Substitutions in a nanobody against the KH-like domain of GTPase Der

The target is the KH-like domain of the GTPase Der from Streptococcus thermophilus.

Target sequence: RRISSAVLNDVIMDAIAINPTPTDKGKRLKIFYGTQVSVKPPTFVIFVNEEELMHFSYMRFLENQIRQAFGFEGTPIHLIARKRK

Starting nanobody, numbered sequentially rather than by an antibody scheme: EVQLVESGGGLVKPGGSLRLSCAASGFTLRDYSTAWFRQAPGKEREFVSKISLLGKILYADSVKGRFTISRDNAKNSLYLQMNSLRAEDTAVYYCARRGGEEDPFAYIWGQGTLVTVSS

In silico complex, binder last:
Amino acid sequence: RRISSAVLNDVIMDAIAINPTPTDKGKRLKIFYGTQVSVKPPTFVIFVNEEELMHFSYMRFLENQIRQAFGFEGTPIHLIARKRK
Amino acid sequence: EVQLVESGGGLVKPGGSLRLSCAASGFTLRDYSTAWFRQAPGKEREFVSKISLLGKILYADSVKGRFTISRDNAKNSLYLQMNSLRAEDTAVYYCARRGGEEDPFAYIWGQGTLVTVSS
């Protein structure tokens, strides 16, 4: 199943509204946008300012929000953080 | 030009109610996720409530059951009904629209309306 980038980014924005992005060593994780790159399994790339700021716990939170929003319960999905540019 | 204008703020006693309005111009409200945020003195701006692009409604835990977000697409306006107000609800309340395709996470903000909850 392929999810449009507009809908994906709205779900990511909802997640950030509920649980703000983490701060580490005075630097806040910034998410610029997400996009789906694969469907088997569903795989999403999240473009960020710094990959290391995407803590495992926050990645899992985003993963659960995406799974819940799009009905992927019980389905492995993959999130990949990539530095923009 | 994209513009958001909040109104309806004021002074209210604890337990009271206020209804905030946000008049949107320069875009069609239903085509974007739109939200209310608030900022108390000395604190970061925090999420209050949102109507998502697909129509899902979200509330911060601190306001669930007391605040109701709604929109009137014919009037191109977003509303926040605030009931059972508490002192900790005192803040400047901002209407916000999600950014466009080029920068979806850069909110466009209104100028804010002050809500003061005090005895």
């Amino acid at each position: 199943r392929r999810i449009s980038s507009a809908v994906l980014n709205d779900v990511i924005m909802d997640a950030i509204a509920i649980n703000p992005t983490p701060t580490d060593k005075g630097k806040r994780l910034k998410i610029f946008y997400g996009t789906q790159v694969s469907v088997k399994p569903p795989t999403f790339v999240i473009f960020v300012n710094e990959e290391e700021l995407m803590h495992f716990s926050y990645m899992r939170f985003l993963e659960n929000q995406i799974r819940q929003a799009f009905g992927f319960e019980g389905t492995p999905i993959h999130l990949i953080a990539r530095k923009r540019k | 030009e994209v513009q958001l204008v909040e109104s309806g703020g004021g002074l209210v006693k604890p337990g009271g109610s206020l209804r905030l309005s946000c008049a949107a111009s320069g875009f069609t409200l239903r085509d974007y996720s739109t939200a209310w945020f608030r900022q108390a003195p000395g604190k970061e701006r925090e999420f209050v409530s949102k109507i998502s692009l697909l129509g899902k409604i979200l509330y911060a835990d601190s306001v669930k059951g007391r605040f109701t977000i709604s929109r009137d697409n014919a009037k191109n306006s977003l509303y926040l009904q605030m009931n059972s107000l508490r002192a900790e609800d005192t803040a400047v309340y901002y209407c916000a629209r999600r950014g466009g395709e080029e920068d979806p996470f850069a909110y466009i903000w209104g100028q804010g309306t002050l809500v003061t909850v005090s005895s």

All structures and effects on binding described here are computational predictions, not measurements.

1. As far as binding the target goes, K56R is predicted to be neutral. In the starting nanobody, K56 of CDR2 has no consistent partner on the target, and the substitution preserves its positive charge. The design cannot be placed reliably on the target, so the contacts of the arginine are unknown. The starting nanobody remains the parent sequence, meaning the best so far, on which the next design is built.

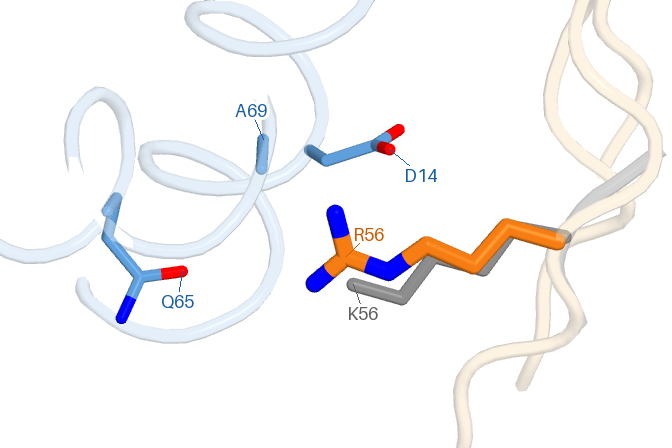
K56R, with the old side chain in gray, the new one in orange, and target residues D14, Q65 and A69 in blue. Dashes in these pictures mark polar contacts in a single prediction; the text counts only contacts that most of the models share.

2. F105Q on the binder sends predicted binding down relative to the parent sequence. F105, in CDR3, lies against a largely hydrophobic patch formed by target N9, I12, M13, I16, I31, F32 and Y33. A polar amide probably replaces the ring poorly in this loop, although the model gives no dependable arrangement to confirm it. The parent sequence keeps F105.

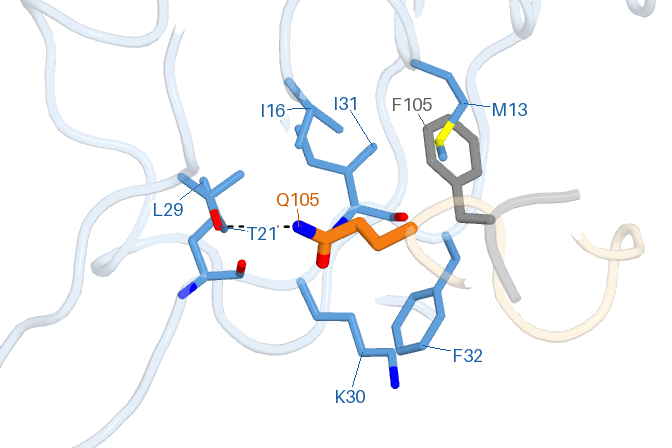
F105Q among target residues including M13, I16, I31 and F32.

3. There is reason to expect that E101G makes binding to the target weaker. E101 of CDR3 makes no lasting contact with the target, and the placement of the glycine design is uncertain, so contacts do not explain the result. The substitution is dropped.

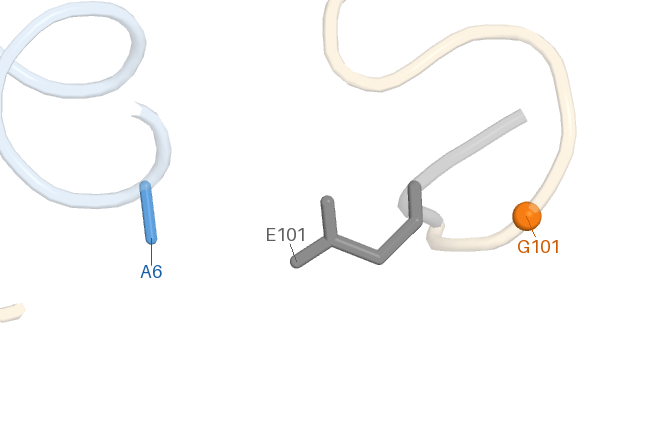
E101G, shown with target A6.

4. For binding to the target, R98F is predicted to be beneficial. At this CDR3 position, both arginine and phenylalanine rest against target M13. Aromatic rings pair well with methionine, and an uncharged side chain may suit this nonpolar neighbor better than a charged one. The R98F design becomes the parent sequence.

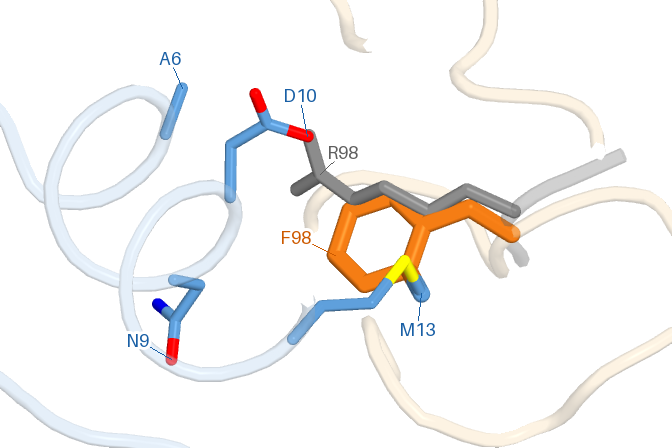
R98F with target A6, N9, D10 and M13.

5. With S33K on the binder, computed binding falls below that of the parent sequence. S33 in CDR1 forms a hydrogen bond to target D10. Lysine could in principle pair with that aspartate, but no reliable complex emerges, perhaps because the much longer side chain lacks room. Serine stays.

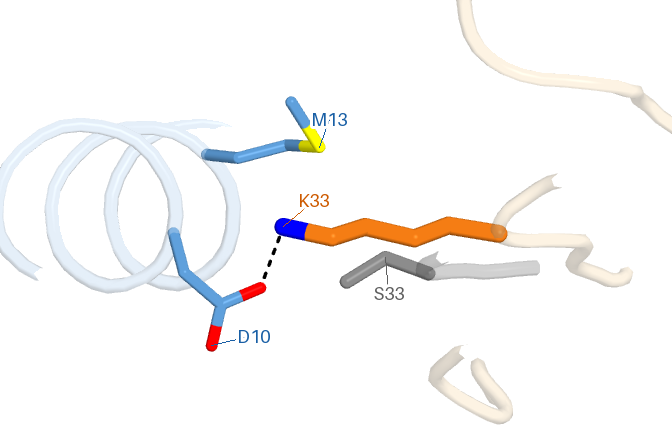
S33K beside target D10 and M13.

6. L53I is expected to make binding weaker. L53 of CDR2 hydrogen-bonds to target D10 through its backbone. Isoleucine branches closer to the main chain and might disturb that geometry, but the modelled complex is too uncertain to tell. Leucine is retained.

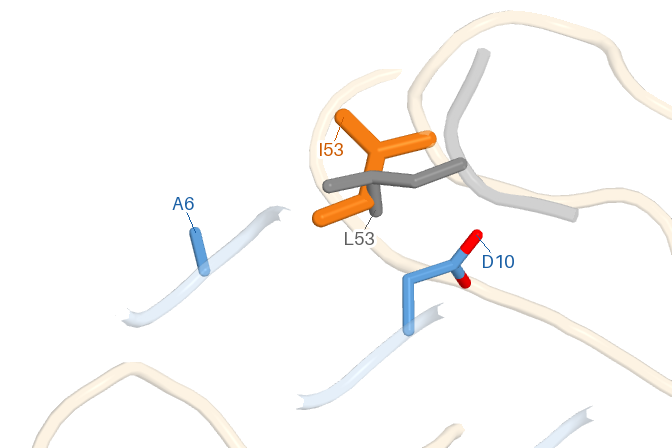
L53I with target A6 and D10.

7. As far as predicted binding goes, D103M is detrimental. D103 in CDR3 only grazes target F32, and methionine finds no stable partner. Elsewhere, binder L53 and L54 gain packing against target A6 and V7, respectively, while the hydrogen bond from binder S33 to target D10 and the salt bridge from framework E44 to target R28 disappear. These distant shifts do not single out a cause, and the substitution is set aside.

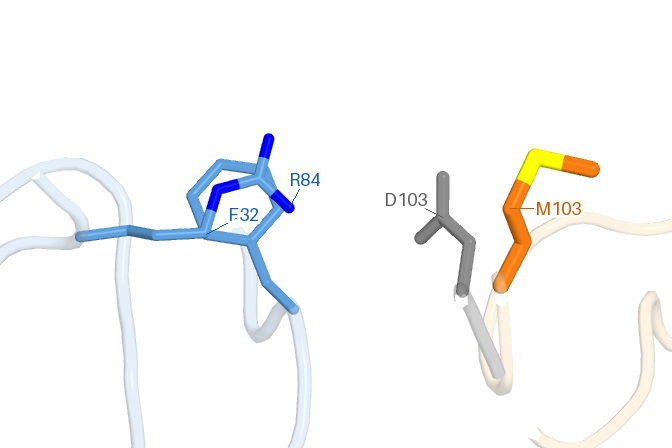
D103M, shown with target F32 and R84.

8. D103E on the binder leaves predicted binding about level with the parent sequence. Where aspartate just brushes target F32, the longer glutamate reaches target R84 and forms a salt bridge. Exposed ion pairs often repay little more than the cost of shedding water, which may be the case here. The parent sequence keeps D103.

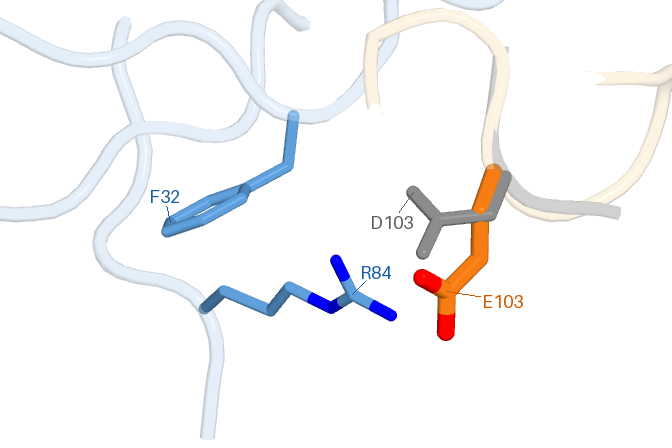
D103E, shown with target F32 and R84.

9. There is reason to expect that F98Q makes binding neither stronger nor weaker. Glutamine lies against target M13, as phenylalanine does. Binder L53 gains contact with target A6, binder P104 with target F32, and binder E102 makes a backbone hydrogen bond to target R84. Meanwhile target D10 loses its hydrogen bond with binder S33 and its salt bridge with binder K50. The gains and losses may cancel, and position 98 apparently does not require a ring. F98 stays.

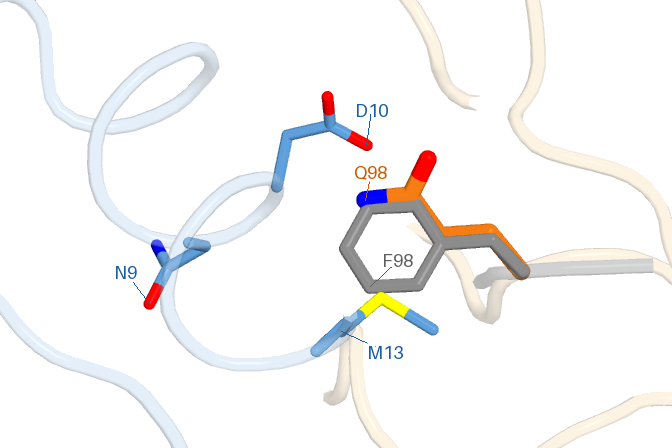
F98Q with target N9, D10 and M13.

10. In terms of binding the target, K56N is computed to be detrimental. In the current parent sequence, K56 makes glancing contact with target D14. Asparagine is shorter and uncharged, so it may forfeit an attraction to this acidic residue, though the design has no trustworthy placement to show it. Lysine is kept.

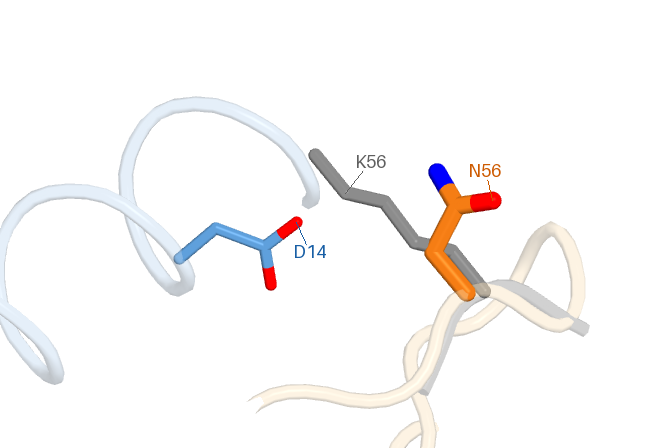
K56N, shown with target D14.

11. F105G on the binder lowers predicted binding relative to the parent sequence. The ring covers target N9, I12, M13, I16, I31 and F32, and without it the model cannot settle on a complex. The likely reason is that nothing else in this version of CDR3 makes up for the lost hydrophobic contact. The substitution is not carried forward.

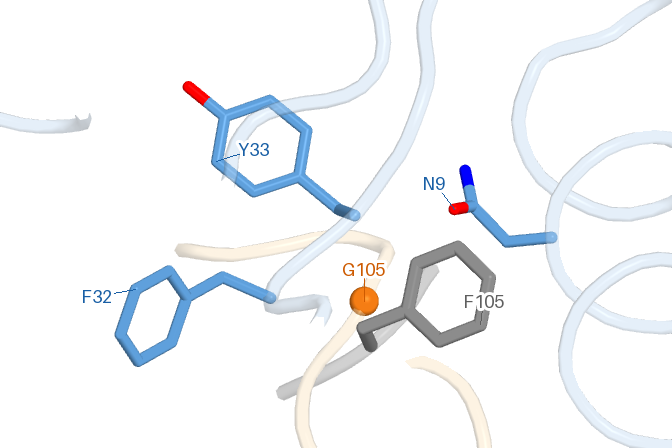
F105G, with the old binder laid onto the new pose and target N9, F32 and Y33 drawn.

12. One can expect F98L to make binding to the target weaker. Leucine still touches target M13, but the hydrogen bond from binder S52 to target D14 is lost. Since polar glutamine is tolerated here and nonpolar leucine does worse, shape or reach probably matters more than hydrophobicity alone. F98 stays.

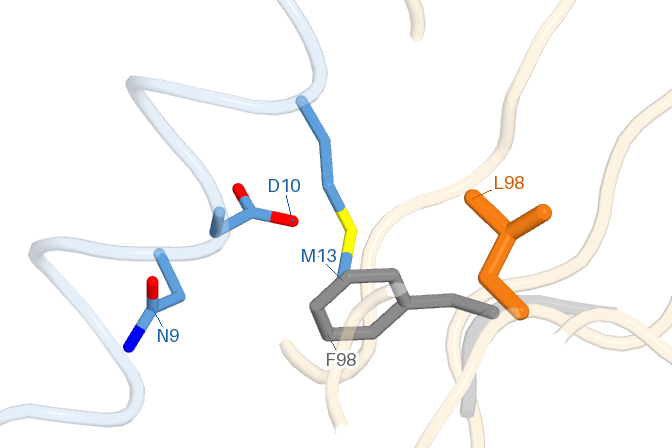
F98L with target N9, D10 and M13.

13. As far as binding the target goes, P104I is predicted to be highly beneficial. P104 in CDR3 contacts target N9 and Y33. Isoleucine keeps these, extends to target I12 and M13, and forms a main-chain hydrogen bond with the backbone of target F32. Proline has no amide hydrogen to donate and restricts the loop, so the gain plausibly comes from both backbone pairing and fuller hydrophobic packing. Nearby, binder E102 gains a backbone hydrogen bond to target R84, and binder D103 a salt bridge with target K30. Binder S33 trades its hydrogen bond to target D10 for contact with target M13, and the links from binder E44 and S52 to target R28 and D14, respectively, are lost. R98F+P104I becomes the parent sequence.

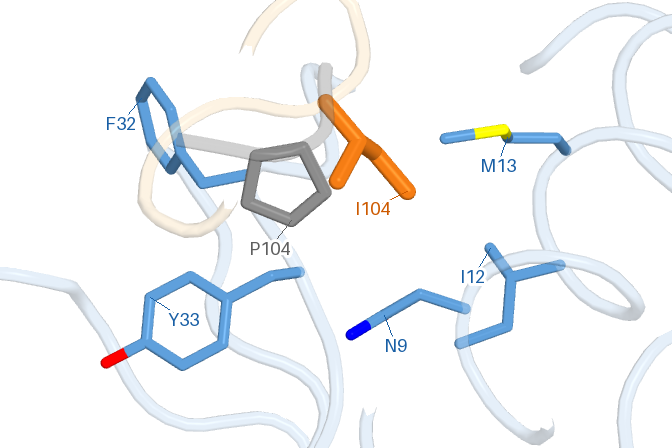
P104I among target N9, I12, M13, F32 and Y33.

14. With K56R on the binder, predicted binding drops far below that of the parent sequence. K56 now forms salt bridges with target D10 and D14, and arginine keeps both. Binder S52 gains a hydrogen bond to target D10, and binder D103 switches its salt bridge from target K30 to R84. These contacts do not readily explain so large a loss. The same substitution is neutral in design 1, where the lysine is not engaged, so the position may become more selective once it joins the interface. K56 is retained.

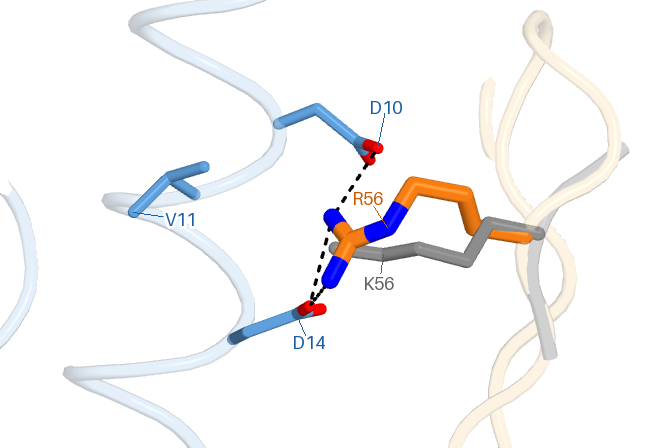
K56R beside target D10, V11 and D14.

15. There is reason to expect that F105G now makes binding much stronger. F105 rests on target I12, M13, I16 and I31, whereas glycine only skims I31. In exchange, framework residues F37 and F47 gain contact with target A17 and I18, respectively, and binder D103 gives up its salt bridge with target K30 while pairing backbone to backbone with target F32. The parent sequence differs from that of design 11 only by P104I. A reasonable inference is that, with I104 covering target I12 and M13, the ring becomes dispensable, and a small, flexible residue lets the loop and framework settle closer. R98F+P104I+F105G becomes the parent sequence.

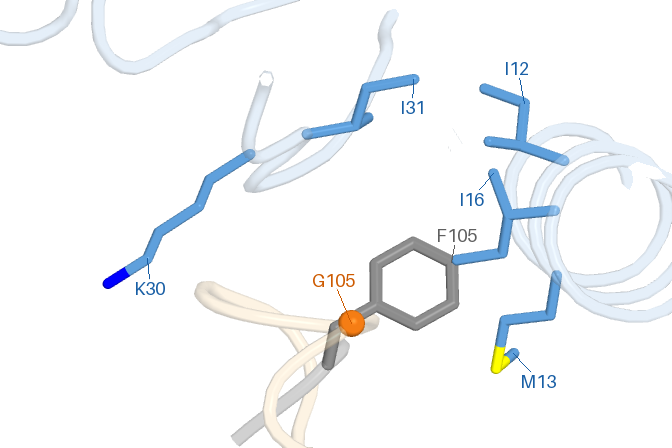
F105G with target I12, M13, I16, K30 and I31.

16. For binding to the target, E102W is predicted to be neutral. Tryptophan at this CDR3 position keeps the backbone hydrogen bond to target R84 and adds contact with target Y33. The extra packing brings no clear benefit, suggesting that the main chain matters more here than the side chain. The parent sequence keeps E102.

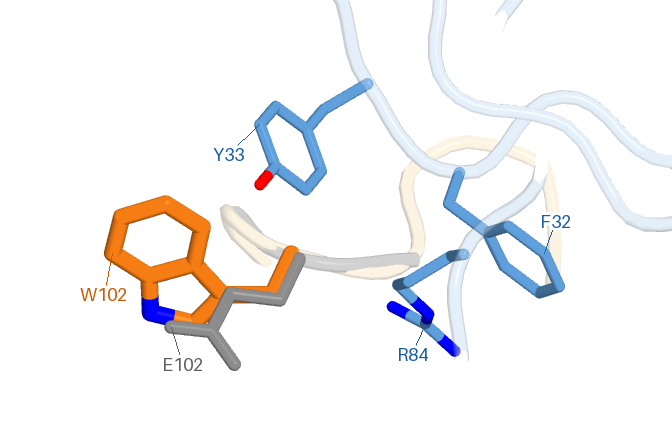
E102W with target F32, Y33 and R84.

The best design overall is R98F+P104I+F105G. Its interface is modelled with confidence, and it is predicted to bind far better than the starting nanobody.

Final sequence: EVQLVESGGGLVKPGGSLRLSCAASGFTLRDYSTAWFRQAPGKEREFVSKISLLGKILYADSVKGRFTISRDNAKNSLYLQMNSLRAEDTAVYYCARFGGEEDIGAYIWGQGTLVTVSS

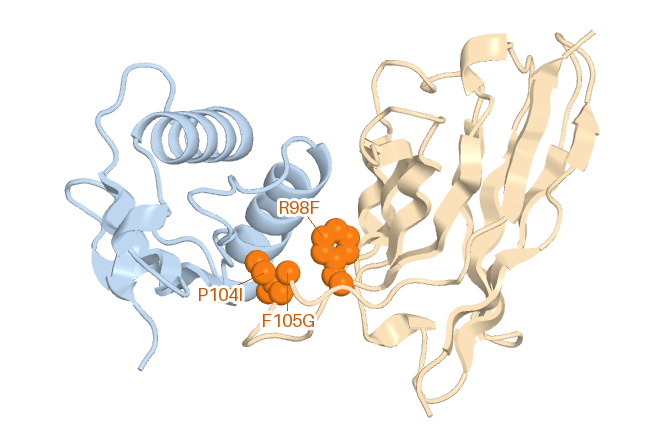
The whole final complex, with the target in pale blue, the binder in pale orange, and the side chains that differ from the start as orange spheres.

The predictions favor a binder that covers the nonpolar face of the target helix and pairs CDR3 with the neighboring strand. Binder position 104 does both, and is best served by a hydrophobic residue with a free backbone amide: isoleucine contacts target N9, I12, M13 and Y33. The main chains of binder D103 and I104 bond to target F32, and that of binder E102 to target R84. Glycine is favored at 105 once I104 is present, whereas next to P104 the phenylalanine should stay. At binder position 98, phenylalanine suits target M13 and glutamine does about as well. Binder F37, F47 and L58 extend the hydrophobic contact over target A17 and I18, and binder L54 covers target V7, although none of these is tested by substitution.

The acidic target residues D10 and D14 are met by binder K50 and K56, and the predictions favor lysine at 56 over asparagine and, once its salt bridges form, over arginine. In the backgrounds tried, they also advise against lysine at binder position 33, isoleucine at 53, arginine or leucine at 98, glycine at 101, methionine at 103 and glutamine at 105. Such preferences can depend on the surrounding residues, so a rejected substitution is worth trying again after a neighbor changes.